Editing a minibinder against a polyketide cyclase

A tryptophan set among leucines and isoleucines marks one helix of the target, a polyketide cyclase from Gammaproteobacteria. Nearby lie a loop rich in glycine and proline and strands carrying basic side chains. The binder is a three-helix protein of 63 residues. All structures and effects on binding described here come from computation, and none is measured.

Target sequence: MWQANFQTTTDVPAENLYRAITDFNAWNKWDRGIEHTRLIGDAKAGGKFILKPKGGPAVKITIEKMWPYEVIDVAHLPLAKMRTVHKYVRVGDTTHIHMELQIWGLLGFLWRKIIGENQIKEAAEQTKAFVDYARVI

Starting binder: EEEVVSPVEFLKQFLEFAMARVHDEEVRRAIIALRKVLKDRNSGDVTPDMEARIVTALRKAMS

Backbone model:
Amino acid sequence: MWQANFQTTTDVPAENLYRAITDFNAWNKWDRGIEHTRLIGDAKAGGKFILKPKGGPAVKITIEKMWPYEVIDVAHLPLAKMRTVHKYVRVGDTTHIHMELQIWGLLGFLWRKIIGENQIKEAAEQTKAFVDYARVI
Amino acid sequence: EEEVVSPVEFLKQFLEFAMARVHDEEVRRAIIALRKVLKDRNSGDVTPDMEARIVTALRKAMS
Repeated sequence: MWQANFQTTTDVPAENLYRAITDFNAWNKWDRGIEHTRLIGDAKAGGKFILKPKGGPAVKITIEKMWPYEVIDVAHLPLAKMRTVHKYVRVGDTTHIHMELQIWGLLGFLWRKIIGENQIKEAAEQTKAFVDYARVI
Repeated sequence: EEEVVSPVEFLKQFLEFAMARVHDEEVRRAIIALRKVLKDRNSGDVTPDMEARIVTALRKAMS
């Protein structure tokens, strides 16, 4: 199992961040690497959505947890799983943003190199874009 | 809009996607080895036999 995390803070309310992350039809609006996402059925624990990255095949994702203000999703990759934790914690007038990635499986090392390490490297920039989007919705 | 393809087809497509983006030589060798294992299949599930061949190919490519 490979695991990595990223943390930062913002003045954007946890409610806004949660509203943005739980709109599973709109992840392309804040993540430029995503062509589109599409919710299948209801947005809840046990629910699913499709994520189509730019230039790659569509990925099915299971919502493992969805409870304010936390979402855990699991991407089903060839011979591997990638779990992402999105957690927002209000502390006074500040919101702490926690992101955690876990990758495991026979090809977990491959998905770590292709996806996981790049996501951690770009996490600060990606989170800023996410926060900017969440601020105005 | 989009559709999720069979596991073998998904793997072949994503290995092509990965080969275009990865610069790490060890990872590139692993991708090439995996594509060779899968070259005669275009769709379907990853069978236990294919999984065993994948393990063998990866050990050779990365050792």

That tryptophan is the target's Trp111, and the binder's first helix lies between it and the target's Pro57 loop. Each step edits the incumbent, the best design so far, and is compared with it.

1. What comes of changing glutamate 2 to tyrosine in the binder's N-terminal loop? The result is an equivalent predicted binder, so the incumbent stays. Glu2 forms a salt bridge with the target's Arg38, whereas uncharged Tyr2 finds no steady partner. The binder's Phe14 also leaves the target's Ile115. The salt bridge appears dispensable here.

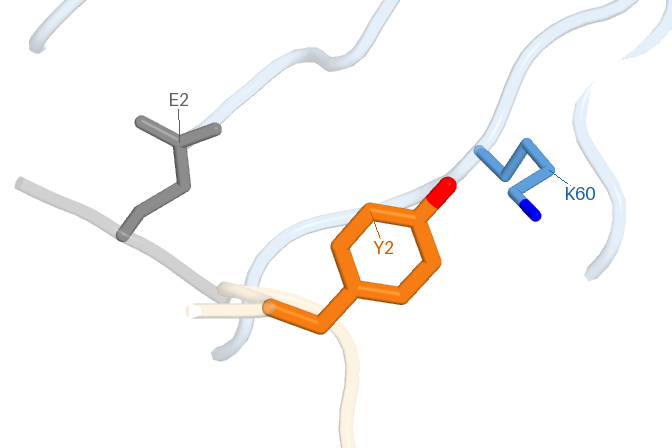
Glutamate 2 to tyrosine near the target's Lys60, with the old binder laid onto the new pose, the old side chain gray, the new one orange and target residues blue. Here and below, any dashes link polar atoms that lie close in one sampled model; some don't hold up in repeat predictions, and the text doesn't count them.

2. How does the binder take glutamate 2 to glutamine, phenylalanine 10 to tryptophan, leucine 15 to methionine and glutamate 51 to phenylalanine together? It becomes a much poorer predicted binder, and the edits are dropped. Gln2 loses the bridge to the target's Arg38. In helix 1, Trp10 trades the target's Val59 for Leu77 and a hydrogen bond to the Ala58 backbone, while Met15 loses a faint touch on Leu110. In helix 3, Phe51 still meets the target's Leu106. No single edit can be blamed.

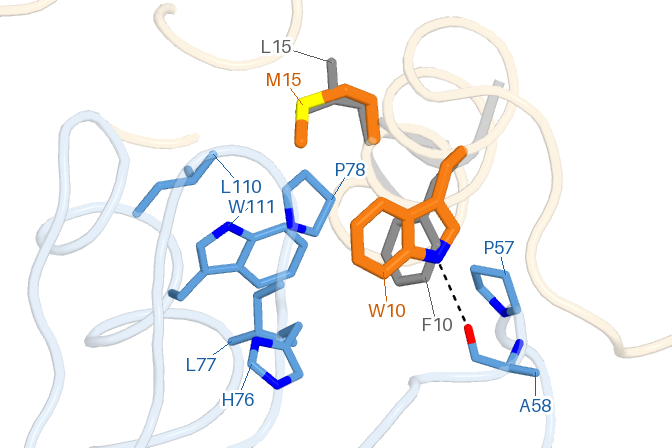
Phenylalanine 10 to tryptophan and leucine 15 to methionine, with target residues including Pro57, Ala58, Leu77 and Leu110.

3. What about glutamate 2 to aspartate? Predicted binding is about the same, and the incumbent stands. The shorter acid only grazes the target's Arg38 and Ile50, and the binder's Phe14 again leaves Ile115. As with tyrosine, giving up the salt bridge seems to cost little.

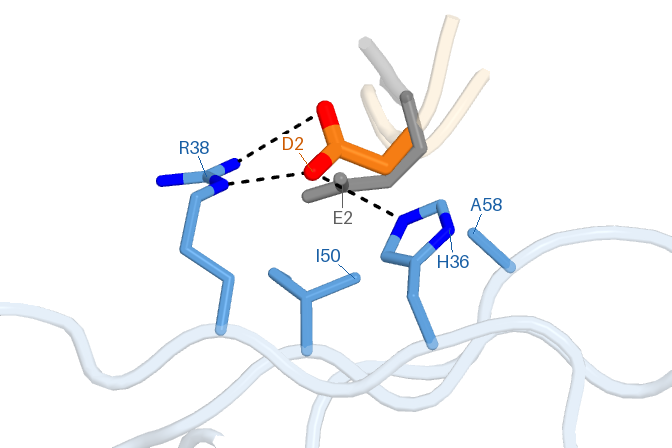
Glutamate 2 to aspartate, with the target's His36, Arg38, Ile50 and Ala58.

4. What does leucine 11 to isoleucine do in helix 1? It gives a better predicted binder, which becomes the incumbent. Leu11 rests on the target's Pro78 and Leu107, and Ile11 on Pro78 and Leu79. The binder's Phe10 and Phe14 now reach the target's Leu77 and its Val4 reaches Lys60, though its Ala30 leaves Phe109. Branching closer to the backbone may let the helix settle against this hydrophobic stretch.

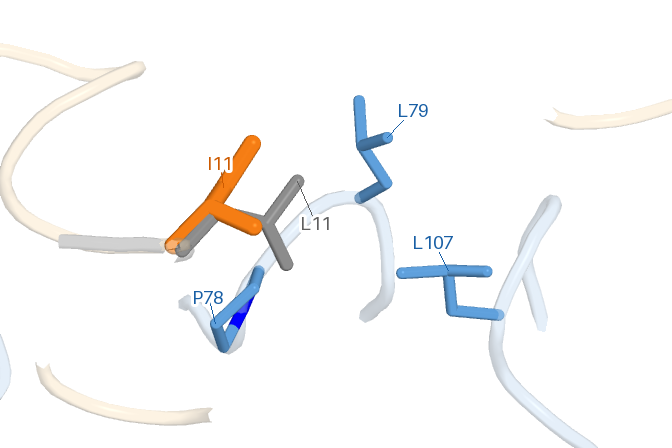
Leucine 11 to isoleucine, with the target's Pro78, Leu79 and Leu107.

5. How does alanine 18 to glutamate fare, further along helix 1? A much poorer predicted binder results and is set aside. Ala18 nestles against the target's Trp111 and Ile114, but Glu18 keeps only Ile114. The binder's Ile11 also loses the target's Leu79, and its Phe14 loses Leu77 and Pro78. A longer, charged side chain probably fits badly on this close, nonpolar surface.

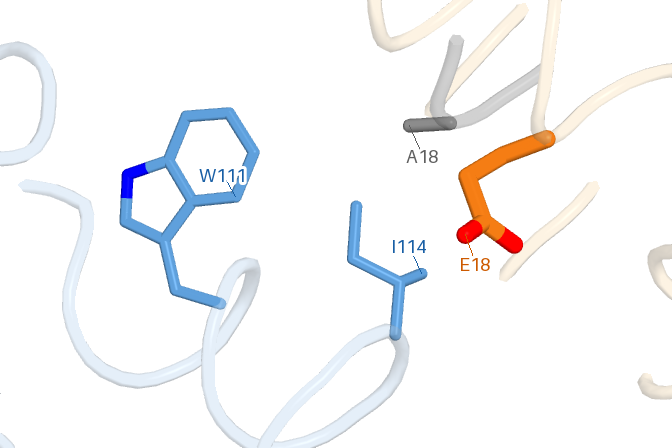
Alanine 18 to glutamate, with the target's Trp111 and Ile114.

6. What follows from alanine 30 to leucine in helix 2? The design is a comparable predicted binder and is not kept. Ala30 just brushes the target's Leu110, and Leu30 does no more than brush Leu110 and Phe109, while the binder's Val22 gains Ile114. The position seems too peripheral for extra bulk to matter.

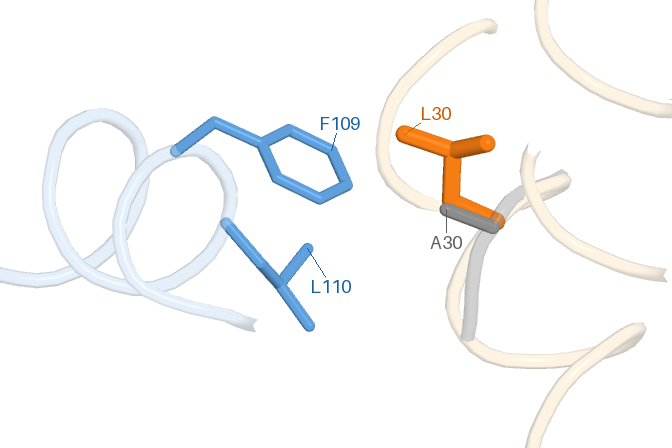
Alanine 30 to leucine, with the target's Phe109 and Leu110.

7. And valine 27 to isoleucine, in the same helix? This too is a similar predicted binder, leaving the incumbent in place. Val27 lies against the target's Lys113 and Ile114, and the longer Ile27 adds Leu110, while the binder's Val4 slips off Lys60. Either branched hydrophobic residue appears to serve.

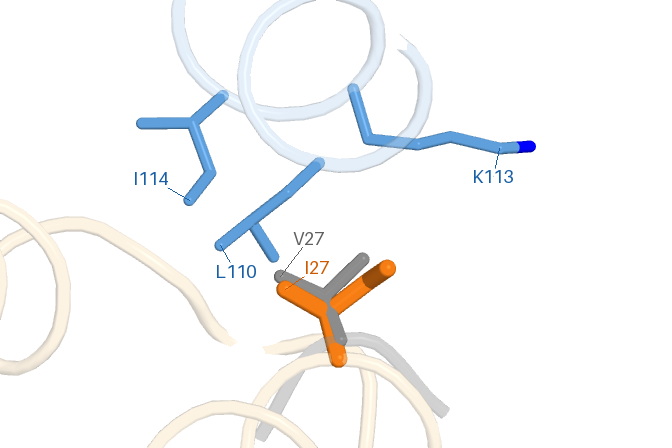
Valine 27 to isoleucine, with the target's Leu110, Lys113 and Ile114.

8. What is the joint effect of glutamate 1 to valine, glutamate 3 to aspartate, glutamine 13 to glutamate and leucine 34 to alanine? They make a poorer predicted binder and are discarded. Position 1 has no steady contact either way. Glu3 hydrogen-bonds to the target's His36, pairs with Arg38 and touches Ala58, whereas Asp3 only skims Arg38. Glu13 stays on the target's Pro57, but in helix 2 Ala34 falls short of Leu107. Either loss could matter, as could the new charge at 13.

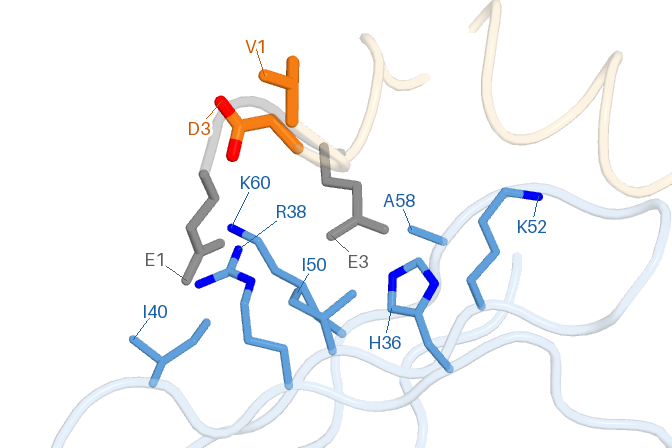
Glutamate 3 to aspartate and glutamate 1 to valine, with target residues including His36, Arg38, Ile50 and Ala58.

9. What happens with phenylalanine 17 to tryptophan in helix 1? The two designs are evenly matched predicted binders, so nothing is carried forward. Both rings cover the target's Pro53, Gly55 and Gly56. Trp17 also reaches Ile115, and its ring NH can supply the new hydrogen bond to the target's Lys54 backbone. These additions bring no clear gain.

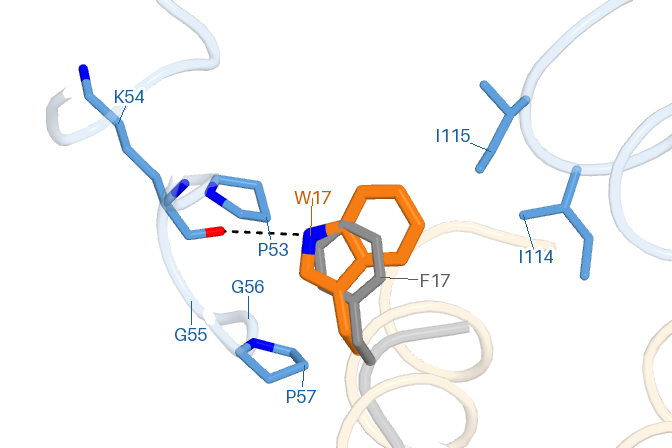
Phenylalanine 17 to tryptophan, with the target's Pro53, Lys54, Gly55, Gly56 and Ile115.

10. Where does phenylalanine 14 to glutamine, in the middle of helix 1, lead? It leads to an equivalent predicted binder, and the incumbent holds. Gln14 keeps the target's Pro57 and Trp111 but gives up Leu77, Pro78 and Ile115. Neighbors may compensate, since the binder's Phe10, Ile11 and Leu15 pick up the target's Trp111, Leu107 and Leu110, respectively.

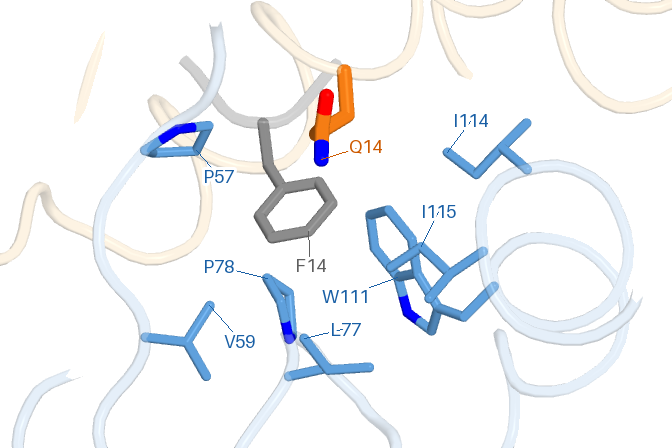
Phenylalanine 14 to glutamine, with the target's Pro57, Leu77, Pro78, Trp111 and Ile115.

11. How does phenylalanine 10 to serine compare, one turn earlier? It is a poorer predicted binder and is dropped. Phe10 spans the target's Pro57, Val59, Leu77 and Pro78, while Ser10 hardly reaches the prolines. The binder's Phe14 picks up Val59 but loses Leu77 and Ile115. A small polar side chain likely leaves this hydrophobic patch underfilled.

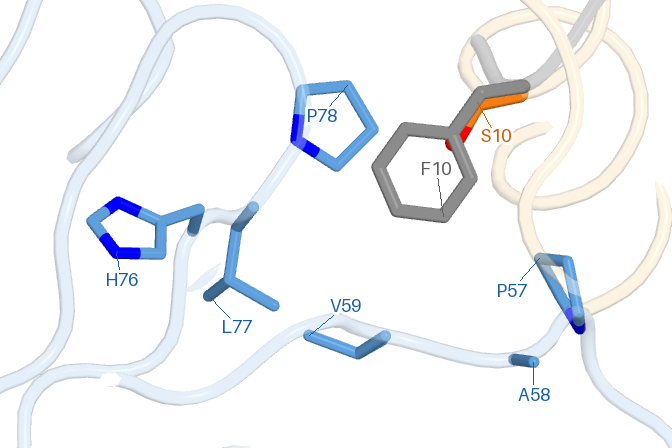
Phenylalanine 10 to serine, with the target's Pro57, Val59, Leu77 and Pro78.

12. What does glutamate 51 to aspartate bring in helix 3? The outcome is a much poorer predicted binder, so Glu51 stays. Glutamate leans on the target's Leu106, whereas aspartate only grazes Leu106 and Leu79. Shortening the chain may remove useful packing and hold the charge awkwardly near the leucines, though so small a contact change hardly explains so large a drop.

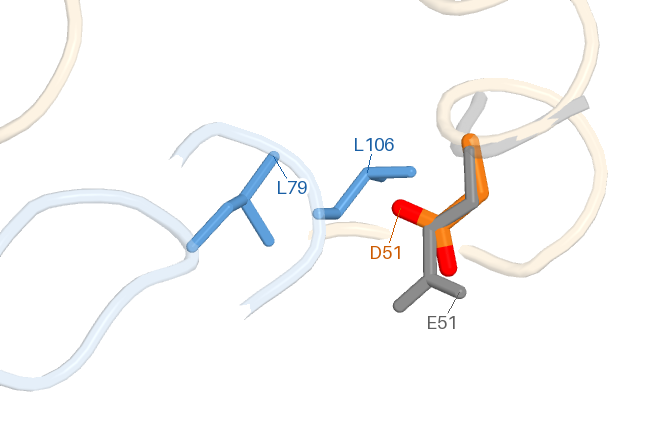
Glutamate 51 to aspartate, with the target's Leu79 and Leu106.

13. What about glutamine 13 to tryptophan in helix 1? This is a better predicted binder and takes over as incumbent. Gln13 meets only the target's Pro57, while Trp13 covers Gly56 too. A broad ring plausibly suits the exposed backbone of this loop. The pose also shifts: the binder's Glu2 replaces Glu3 as partner to the target's Arg38, its Val5 gains Pro57, and its Phe10 leaves Leu77.

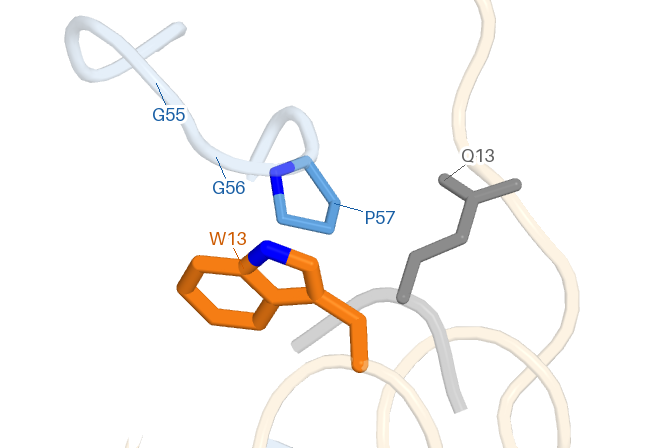
Glutamine 13 to tryptophan, with the target's Gly55, Gly56 and Pro57.

14. How does glutamate 2 to aspartate do in this background? It yields a comparable predicted binder and is not adopted. Both acids pair with the target's Arg38 and touch Ile50, and Asp2 hydrogen-bonds to His36 where Glu2 simply rests against it. Either length appears adequate in this pose.

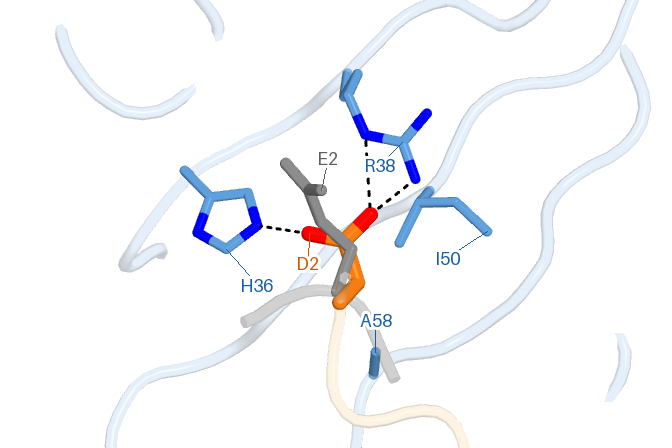
Glutamate 2 to aspartate in the Trp13 binder, with the target's His36, Arg38, Ile50 and Ala58.

15. What is the effect of leucine 34 to tyrosine in helix 2? The design is a much poorer predicted binder, and the incumbent remains. Tyr34 keeps the target's Leu107 and adds Leu110, but the pose moves. The binder's Val5, Phe10 and Ile11 lose the target's Pro57, Trp111 and Leu79, respectively, although its Trp13 and Phe14 gain partners. The bulky ring may force a less favorable seating.

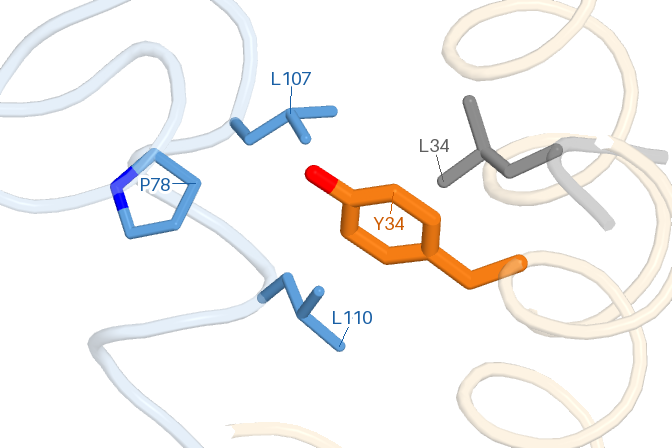
Leucine 34 to tyrosine, with the target's Pro78, Leu107 and Leu110.

16. What comes of arginine 21 to tryptophan, at the end of helix 1? It makes a much poorer predicted binder and is discarded. Arg21 has no steady partner here, and Trp21 lands on the target's Ile114. Meanwhile the binder's Val5, Ile11 and Phe14 lose the target's Pro57, Leu79 and Leu110, respectively. The ring may disturb this particular arrangement, but the contacts leave the size of the drop unexplained.

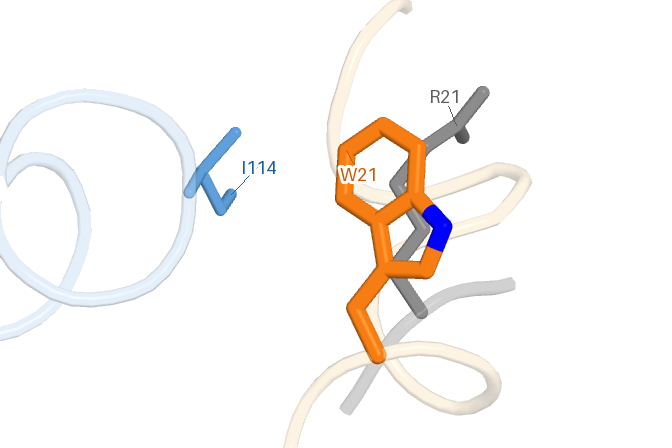
Arginine 21 to tryptophan, with the target's Ile114.

17. What do glutamate 2 to aspartate, phenylalanine 14 to histidine, phenylalanine 17 to tryptophan and leucine 58 to alanine do together? They produce a better predicted binder, and all pass into the incumbent. In a shifted pose, Asp2 keeps the target's Arg38 and hydrogen-bonds to His36. His14 holds the target's Trp111 while exchanging Leu110 and Ile114 for Pro57 and Pro78. Position 17 moves from the target's Ile114 to Gly55, Gly56 and Ile115, hydrogen-bonding to the Lys54 backbone. In helix 3, the binder's Ala58 still touches the target's Phe109. Asp2 and Trp17 were each neutral alone and the others are untested singly, so the credit belongs to the set.

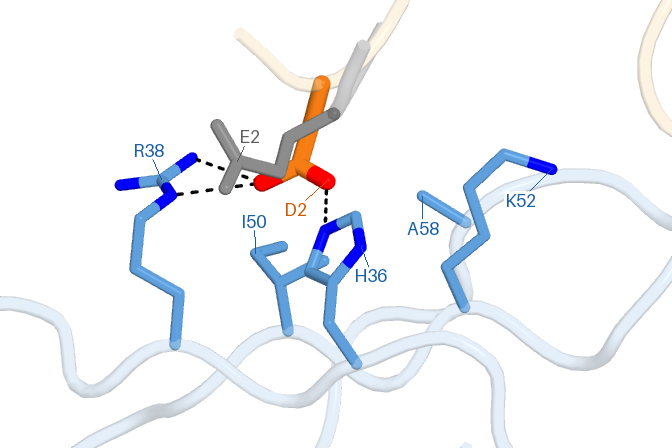
Glutamate 2 to aspartate, with the target's His36, Arg38, Ile50, Lys52 and Ala58.

18. How does arginine 21 to tryptophan fare in this setting? It is an equivalent predicted binder, and the incumbent is retained. Arg21 now hydrogen-bonds to the target's Lys54 backbone, a bond Trp21 trades for contact with Ile114. The binder's Val22 and Ile31 leave Ile114, and its Ile54 gains the target's Leu79. The contrast with step 16 suggests that the edit's cost depends on the surrounding residues and pose.

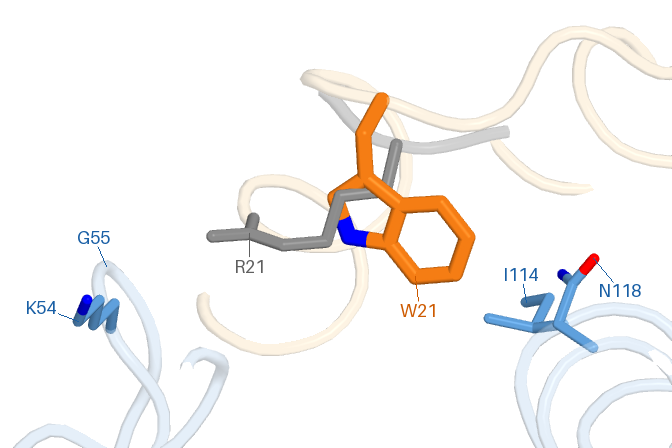
Arginine 21 to tryptophan, with the target's Lys54, Gly55, Ile114 and Asn118.

The best design is the one from step 17, which differs from the start by Asp2, Ile11, Trp13, His14, Trp17 and Ala58. It is a much better predicted binder than the starting design, with a confidently modelled interface.

Final binder: EDEVVSPVEFIKWHLEWAMARVHDEEVRRAIIALRKVLKDRNSGDVTPDMEARIVTAARKAMS

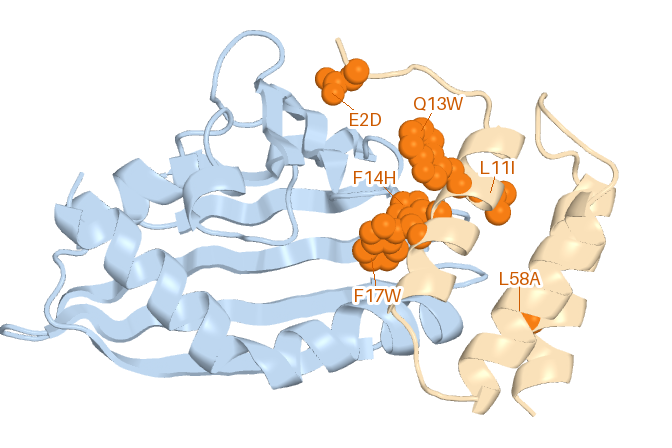
The whole final complex, with the target pale blue, the binder pale orange and side chains that differ from the start as orange spheres.

So what does this target want from a binder? The predictions favor an interface carried by helix 1: phenylalanine at 10 across the target's Pro57, Val59, Leu77 and Pro78, isoleucine at 11 beside Pro78, and tryptophan at 13 over Gly56 and Pro57. Alanine suits position 18, against the target's Ile114. Position 14 accepts polar side chains, and 17 takes either large aromatic tried, with His14 and Trp17 improving predicted binding only as part of a set.

In the other helices, the predictions favor valine or isoleucine at 27, leucine at 34 and glutamate at 51, the last against the target's Leu106. An acid at 2 can pair with the target's Arg38, though that bridge appears optional in the starting design. They argue against serine at 10, glutamate at 18, tyrosine at 34 and aspartate at 51, while tryptophan at 21 is neutral at best. On this site, extra contacts alone do not ensure a better predicted binder.